The binder covers a face of the small ribosomal subunit protein eS24 from Caldisphaera, built from strands and their adjoining loops, where hydrophobic side chains lie among charged ones. The binder is a nanobody, numbered sequentially along its chain rather than by an antibody scheme. All structures and changes in binding here are computed, not measured.

Target sequence: MSKKINIDNDVYLEVLDEKENKLLERLEVYGIVHHELKSTPSRITLRKILSQAYSKDISQIFVKSIKTSYGQGISNVHIHIYNTPEFAKKYELKYIVDRNGGYTLEG

Starting binder, the first lead: EVQLVESGGGQVETGGSLRLSCQASGSISDIRFIAWFRQRPGKEREFVATIKWNGNPTTYGSSVKGRFTISRDNAKSTVYLQMNSLKPEDTAVYYCYAGIDDDFSWGQGTQVTVSS

Computed backbone of the complex, before any changes:
Amino acid sequence: MSKKINIDNDVYLEVLDEKENKLLERLEVYGIVHHELKSTPSRITLRKILSQAYSKDISQIFVKSIKTSYGQGISNVHIHIYNTPEFAKKYELKYIVDRNGGYTLEG
Amino acid sequence: EVQLVESGGGQVETGGSLRLSCQASGSISDIRFIAWFRQRPGKEREFVATIKWNGNPTTYGSSVKGRFTISRDNAKSTVYLQMNSLKPEDTAVYYCYAGIDDDFSWGQGTQVTVSS
């Protein structure tokens, strides 16, 4: 089932596929961010919104990739949502954690 | 990498029908979903419909719901957009879009013109 998750006025994530990755104990989420006439949402903003939408701690959620279509306000997203914070620490790659601003929001 | 080729566009009268095709080739096993977008004159691209590569569910934009149907033929690696009850405001270039794990691909587009 597709989901629509609001991010801001006229900015939303449309979840188009979810796949359970049992080997890495996470949910793979694929979709499109619609942000016509606005900048691509930050990874941190997406993590906060997804934390509420999926009822998961922010330390369990990482944006693997977000790629914006040239001039279209349309971004392809791939998100990792781990089953527990412990699995995120065990399995998530350091460069992905770094791009996402760390496991938790500090500073 | 994935290549998308649209076909089936053309000119049709108001109330008519057209079926668009989007044929995928290349690394098609990487595709998560296929979507149709359209760009009306003077407007930005807008969402029309989407289908998961492995089947249901499907989602439609509000302006086309009930009139357009997206479907897939697995054997031909092709996604279709059946457009019924066409209106002049449906005139646009229709683009196929593939969502891949960490990337995307656009087709070149096919023109649909609905005359009064």

## Variant 1

Binder D103, in CDR3, packs against target K67 and forms a salt bridge with it. What does D103->E do to binding?

Prediction: It leaves binding about unchanged, and the lead stays. Glutamate keeps both interactions, so the flexible lysine seems to accept either length of acid.

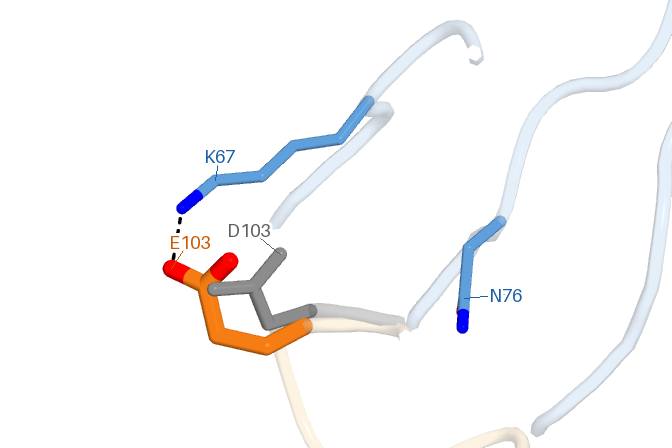
D103->E near target K67 and N76, with the old side chain gray, the new one orange and target residues blue. Dashes in these pictures mark polar contacts in a single prediction; a bond that most other predictions lack is treated as absent in the text.

## Variant 2

Binder D102 forms a salt bridge with target K64 and hydrogen bonds with S65 and H78. With D102->Y, would the complex be more or less stable?

Prediction: Less stable. Tyrosine packs against target K64 and H78 and makes a backbone hydrogen bond to K67, but this apparently cannot replace the acid's polar interactions.

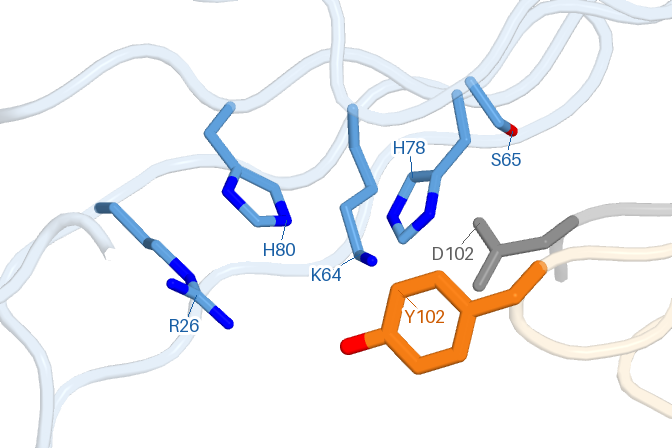
D102->Y with target K64, S65 and H78.

## Variant 3

Binder I100, in CDR3, only grazes target N76. Would the I100->L variant bind weaker than the current lead, or stronger?

Prediction: Stronger, most likely, and it becomes the lead. Leucine merely brushes target Y30 and N76, so the contacts do not explain the gain.

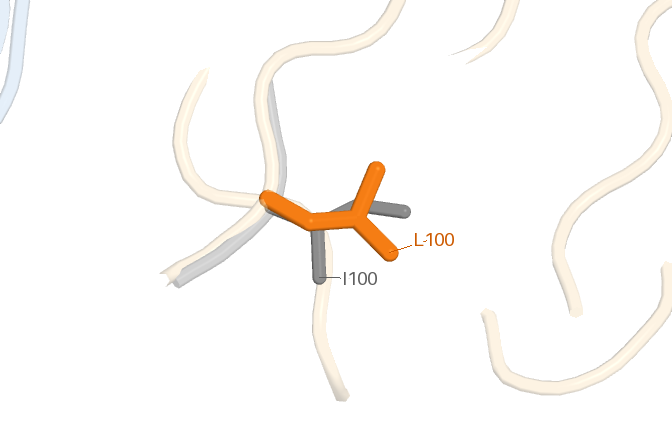
I100->L, with no target residue close enough to draw.

## Variant 4

Binder R32, in CDR1, packs against and hydrogen-bonds to target Y30, near the like charge of K19. How does R32->T affect binding?

Prediction: It greatly impairs binding. Threonine gives up Y30 and hardly reaches target D17 and K19. Arginine's reach and polar tip appear to outweigh any repulsion from the lysine.

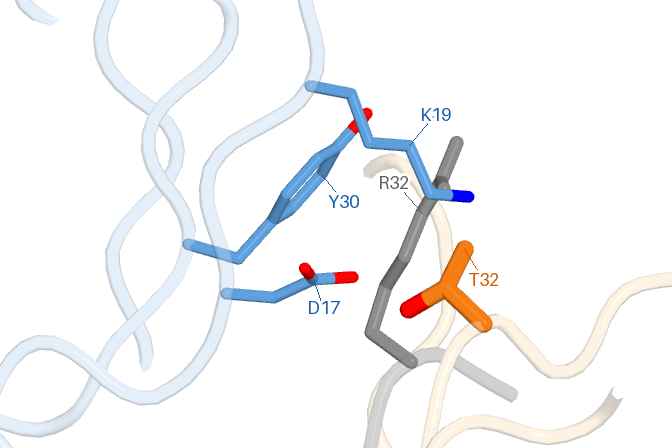
R32->T with target D17, K19 and Y30.

## Variant 5

Binder K52, in CDR2, packs against target D17 and forms a salt bridge with it. Would K52->R make the complex more or less stable?

Prediction: About equally stable, so it is not kept. Arginine preserves both interactions and adds a hydrogen bond to the backbone of target L16, without evident benefit.

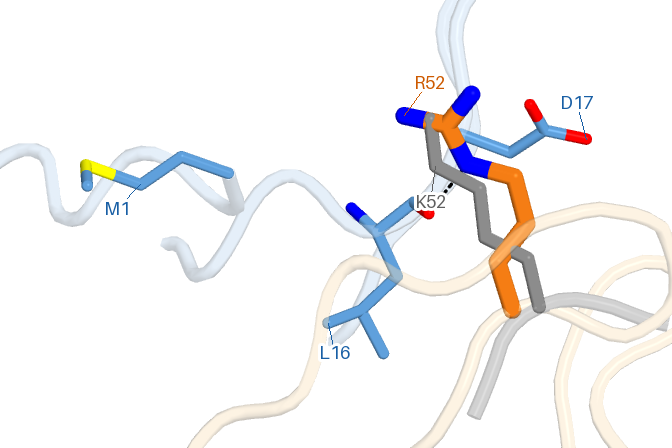
K52->R with target L16 and D17.

## Variant 6

Binder F33 rests on target L16, G31 and I32, N54 has no steady contact, and D103 skims target K67 and N76. Would a variant with F33->P, N54->G and D103->H bind weaker or stronger?

Prediction: Much weaker, most likely. The binder shifts, proline meets target L16 and Y30, and neither G54 nor H103 holds a contact. Losing the ring over I32 is a plausible cause, though no substitution is isolated.

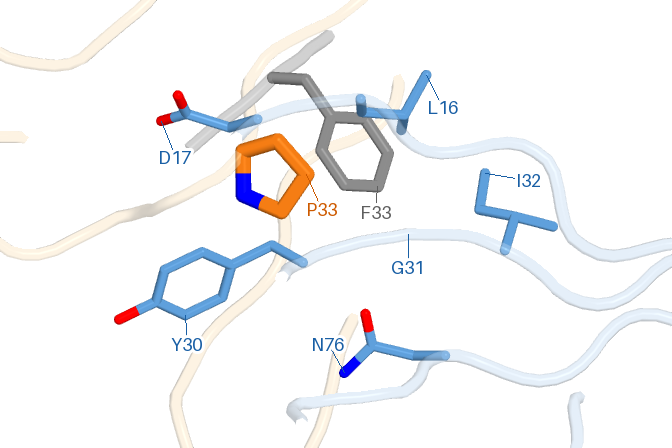
F33->P with target L16, Y30, G31 and I32.

## Variant 7

Binder R32 packs against and hydrogen-bonds to target Y30, while K52 pairs with target D17. What do R32->M and K52->H together do to binding?

Prediction: They severely impair it. Methionine still packs on Y30 but loses the hydrogen bond, and histidine trades the salt bridge for a hydrogen bond to D17. Removing positive charge near this acid may be the cost, through either substitution or both.

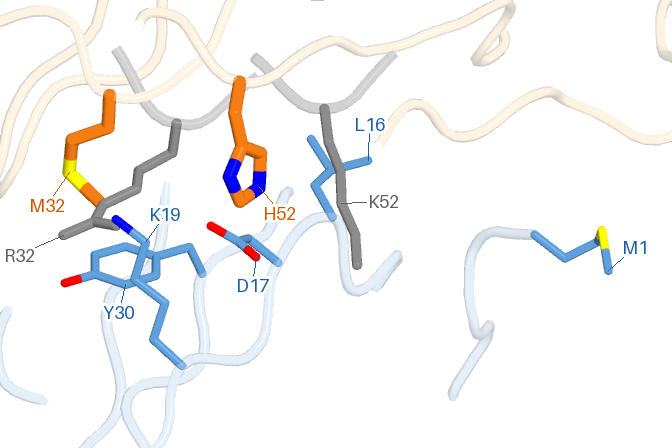
R32->M and K52->H with target D17, K19 and Y30.

## Variant 8

Binder K52 pairs with target D17, N56 has no steady contact, and F104 lies against target K67, T68, S69 and N76. With K52->R, N56->D and F104->Y, would the complex be more or less stable?

Prediction: About equally stable, and the lead stays. Arginine keeps the salt bridge and D56 stays clear of the target. Tyrosine retains the ring's packing and adds a hydrogen bond to the T68 backbone.

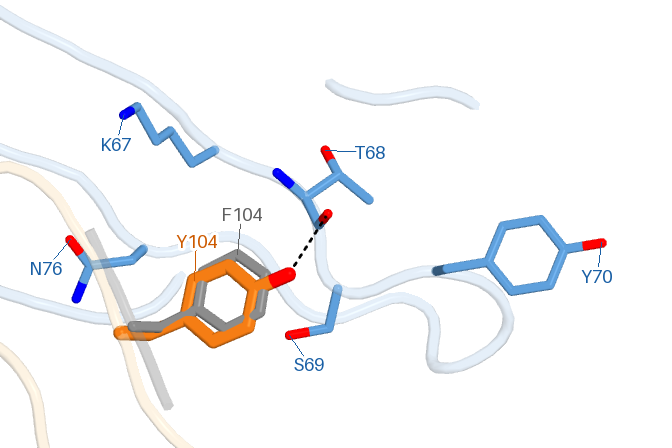
F104->Y with target K67, T68, S69 and N76.

## Variant 9

The ring of binder F104 covers target K67, T68, S69 and N76. Would the F104->I variant bind weaker than the current lead, or stronger?

Prediction: Far weaker, most likely. Isoleucine packs only against N76. Hydrophobicity alone seems insufficient where a broad, flat ring can span the strand and adjoining loop.

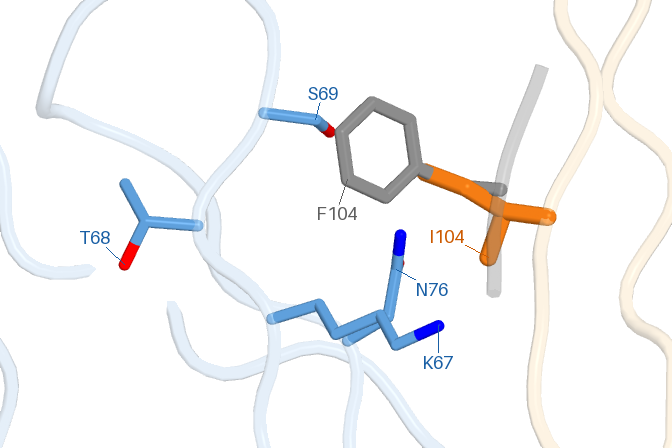
F104->I with target K67, T68, S69 and N76.

## Variant 10

Binder F33 sits on target L16, G31 and I32, and L100 brushes target Y30 and N76. Binder D101 packs on Y30 and makes a backbone hydrogen bond to target H78. How do F33->V, L100->E and D101->G affect binding?

Prediction: They impair it sharply. Valine reaches only L16, glutamate has no lasting contact, and glycine scarcely meets Y30 and H78. Reduced hydrophobic cover could be responsible, but the effects cannot be separated.

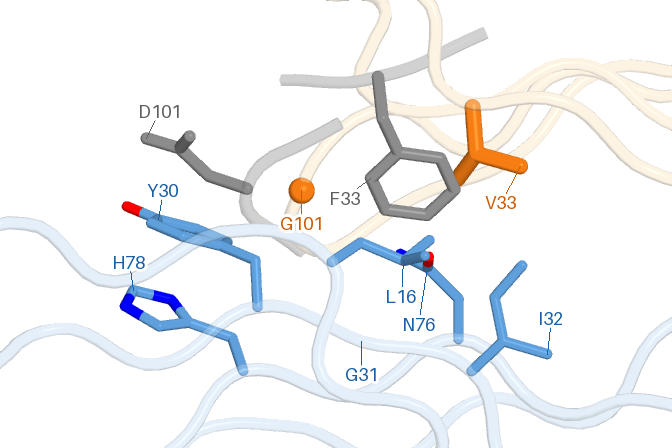
F33->V and D101->G with target L16, Y30, I32 and H78.

## Variant 11

Binder K52 pairs with target D17, P57 grazes target M1, and D101 contacts target Y30 and H78. With K52->R, P57->G and D101->G, would the complex be more or less stable?

Prediction: More stable, and all three substitutions enter the lead. Arginine keeps D17 and bonds to the target's L16 backbone, G57 has no steady contact, and the G101 backbone hydrogen-bonds to target N76. Since K52->R alone was neutral, the glycines may help by letting the backbone settle, though neither is tested alone.

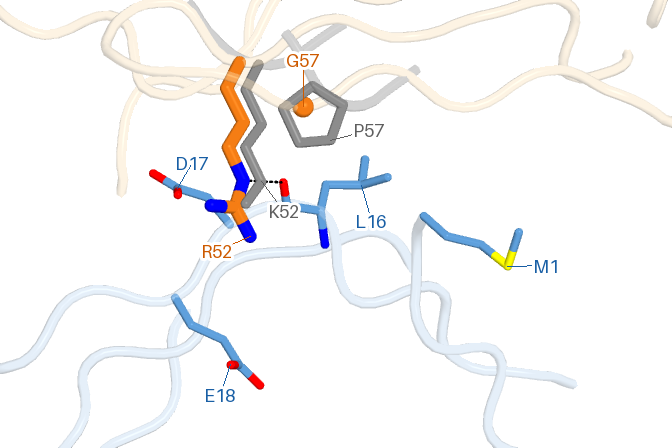
K52->R and P57->G with target M1, L16 and D17.

## Variant 12

Binder N54 has no steady contact, and F104 covers target K67, T68, S69 and N76. Would a variant with N54->R and F104->Y bind weaker or stronger?

Prediction: Stronger, most likely, and both are carried forward. Arginine finds no steady partner, while tyrosine packs on K67, S69 and N76. These contacts offer no clear reason, and F104->Y was earlier part of a neutral combination.

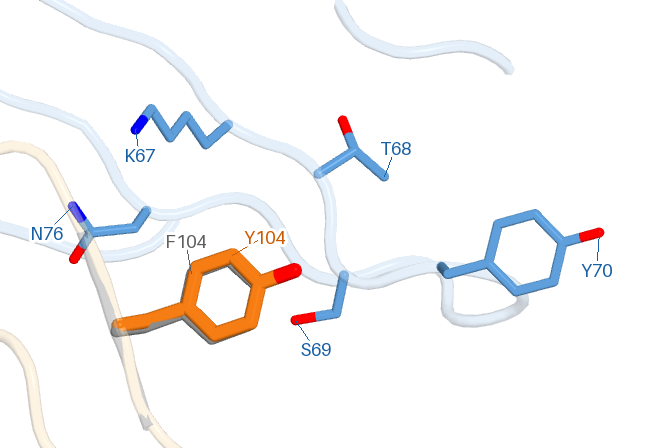
F104->Y with target K67, T68, S69 and N76.

## Variant 13

Binder R32 packs on target Y30, close to K19. What does R32->Y do to binding?

Prediction: It greatly impairs binding, although tyrosine packs on target D17 and Y30. As with threonine and methionine, the positive charge is gone, which suggests that this site needs more than packing.

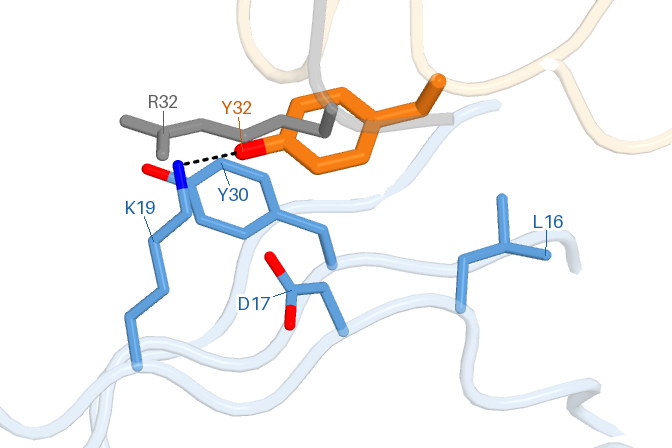
R32->Y with target D17, K19 and Y30.

## Variant 14

Binder T50, in CDR2, packs against target L16. Would T50->S make the complex more or less stable?

Prediction: More stable, and this becomes the lead. Serine still touches L16, and binder F47 and T59 now pack there too, although R52 loses its hydrogen bond to the L16 backbone. Removing a methyl group may let these neighbors close around the leucine.

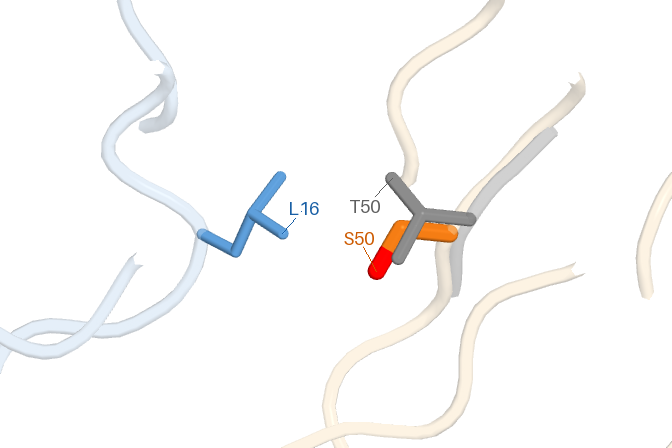
T50->S with target L16.

## Variant 15

Binder S50 touches target L16, Y97 packs on target I32, and Y104 covers target K67, T68, S69 and N76. Would a variant with S50->Y, Y97->N and Y104->S bind weaker or stronger?

Prediction: Much weaker, most likely. The binder moves, with Y50 meeting target E14, I32 and H34, while N97 and S104 hold no contacts. Added bulk at 50 and the loss of two rings could each contribute.

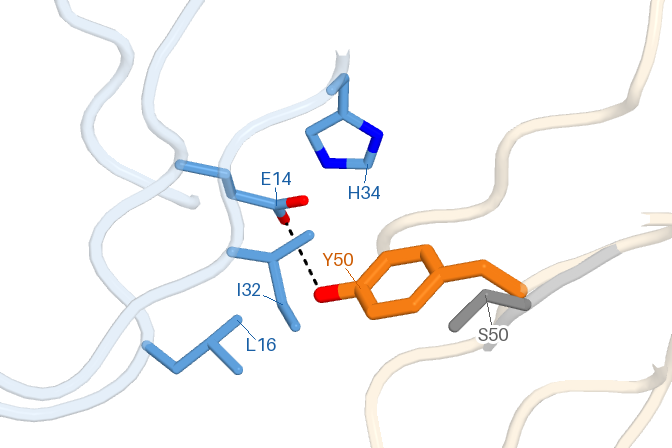
S50->Y with target E14, L16, I32 and H34, the old binder laid onto the new pose.

## Variant 16

Binder Y97 packs on target I32, and the G101 backbone hydrogen-bonds to target N76. How do Y97->P and G101->R affect binding?

Prediction: They impair it greatly, and the modelled placement is too uncertain to assign contacts. Proline might distort the base of CDR3, or arginine might crowd the loop, but both ideas are speculative.

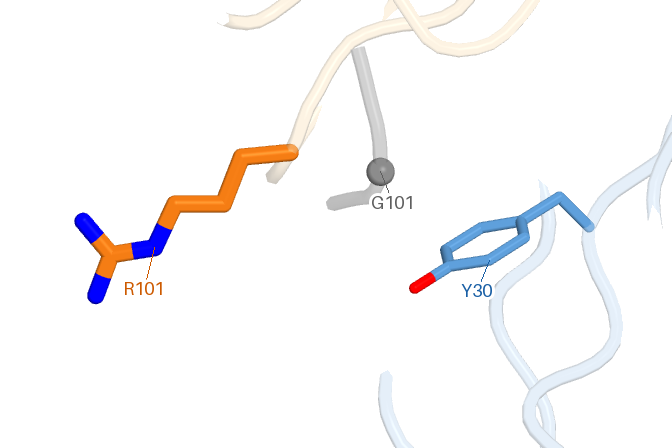
G101->R near target Y30, the variant laid onto the earlier design's pose.

## Variant 17

Binder R52 packs against target D17 and forms a salt bridge with it. With R52->K, would the complex be more or less stable?

Prediction: About equally stable, and the lead keeps arginine. Lysine still packs on D17, though without the salt bridge, so a nearby positive charge may suffice.

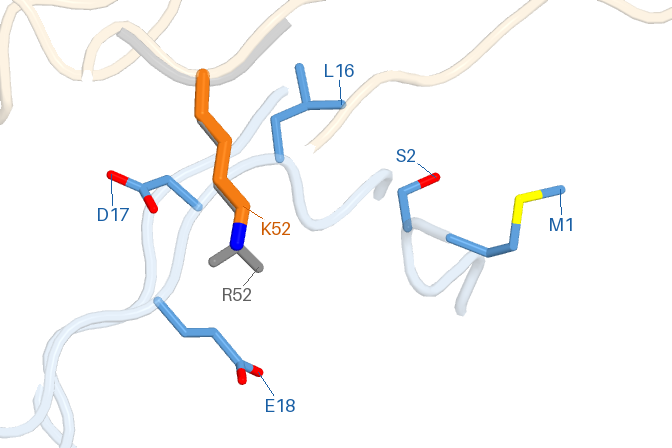
R52->K with target L16 and D17.

## Variant 18

Binder R52 pairs with target D17, while N56 has no steady contact. Would a variant with R52->K and N56->D bind weaker or stronger?

Prediction: Probably neither, and the lead stays. Lysine packs on D17 and D56 finds no partner, suggesting that position 56 tolerates an acid because it lies outside the contact surface.

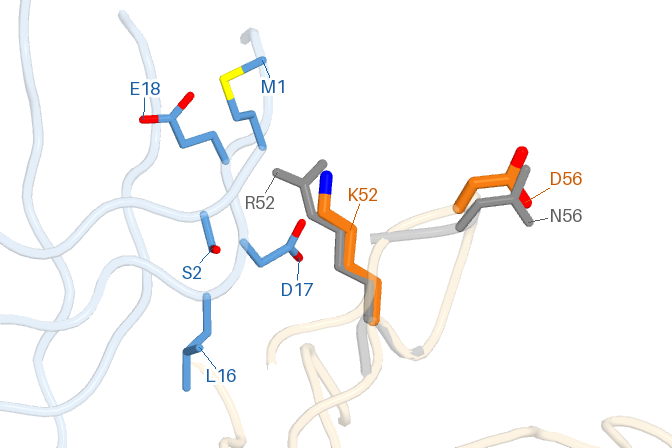
R52->K and N56->D with target M1, S2 and D17.

## Variant 19

Binder F33 packs on target L16, Y30, G31 and I32. What does F33->H do to binding?

Prediction: It strongly impairs binding. Histidine keeps L16 and I32 but loses Y30 and G31. A smaller, more polar ring seems ill suited to this hydrophobic patch, consistent with the earlier proline and valine combinations.

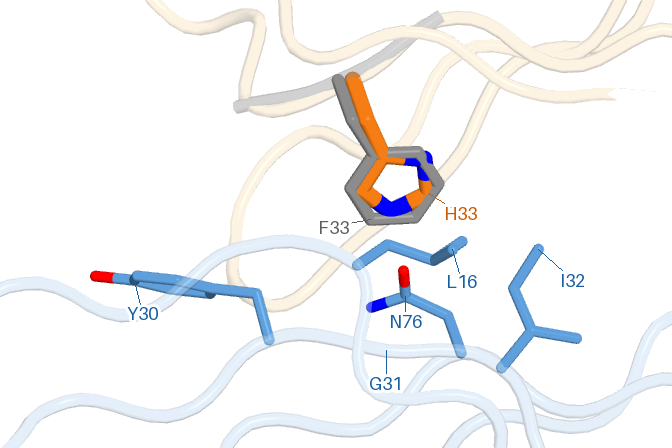
F33->H with target L16, Y30, G31 and I32.

## The resulting design

The best design is variant 14, carrying T50->S, K52->R, N54->R, P57->G, I100->L, D101->G and F104->Y. It is predicted to bind far better than the start, with a confidently modelled interface.

Final binder: EVQLVESGGGQVETGGSLRLSCQASGSISDIRFIAWFRQRPGKEREFVASIRWRGNGTTYGSSVKGRFTISRDNAKSTVYLQMNSLKPEDTAVYYCYAGLGDDYSWGQGTQVTVSS

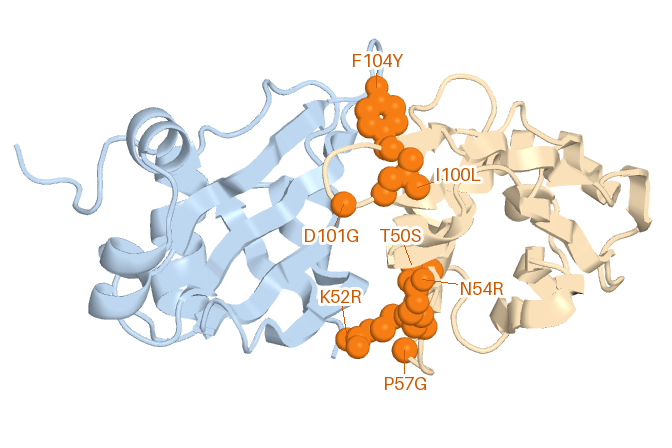
The final complex, with the target pale blue, the binder pale orange and side chains that differ from the start as orange spheres.

## What does this target want from a binder?

The predictions favor phenylalanine at binder position 33 over target L16, Y30, G31 and I32, and phenylalanine or tyrosine at 104 across target K67, T68, S69 and N76. Beside target L16, they prefer a small serine at binder position 50. Binder F37, F47, Y97 and W106 extend the aromatic cover over target L16, I32, H34 and I74, though none is tested alone.

Around this core, they favor arginine at binder position 32, which packs on target Y30 and forms a salt bridge with D17 in the final model, and either arginine or lysine at 52. On the CDR3 side they favor aspartate at 102, facing target K64, S65 and H78, and accept either acid at 103, facing target K67. Leucine at binder position 100 helps for unclear reasons, while G57, G101 and R54 are supported only in combinations.

The predictions argue against shrinking the rings at 33 and 104, removing the charge at 32, or trading the acid at 102 for bulk. Proline at 33 or 97 and a large residue at 50 also look risky, although each appears only alongside other substitutions.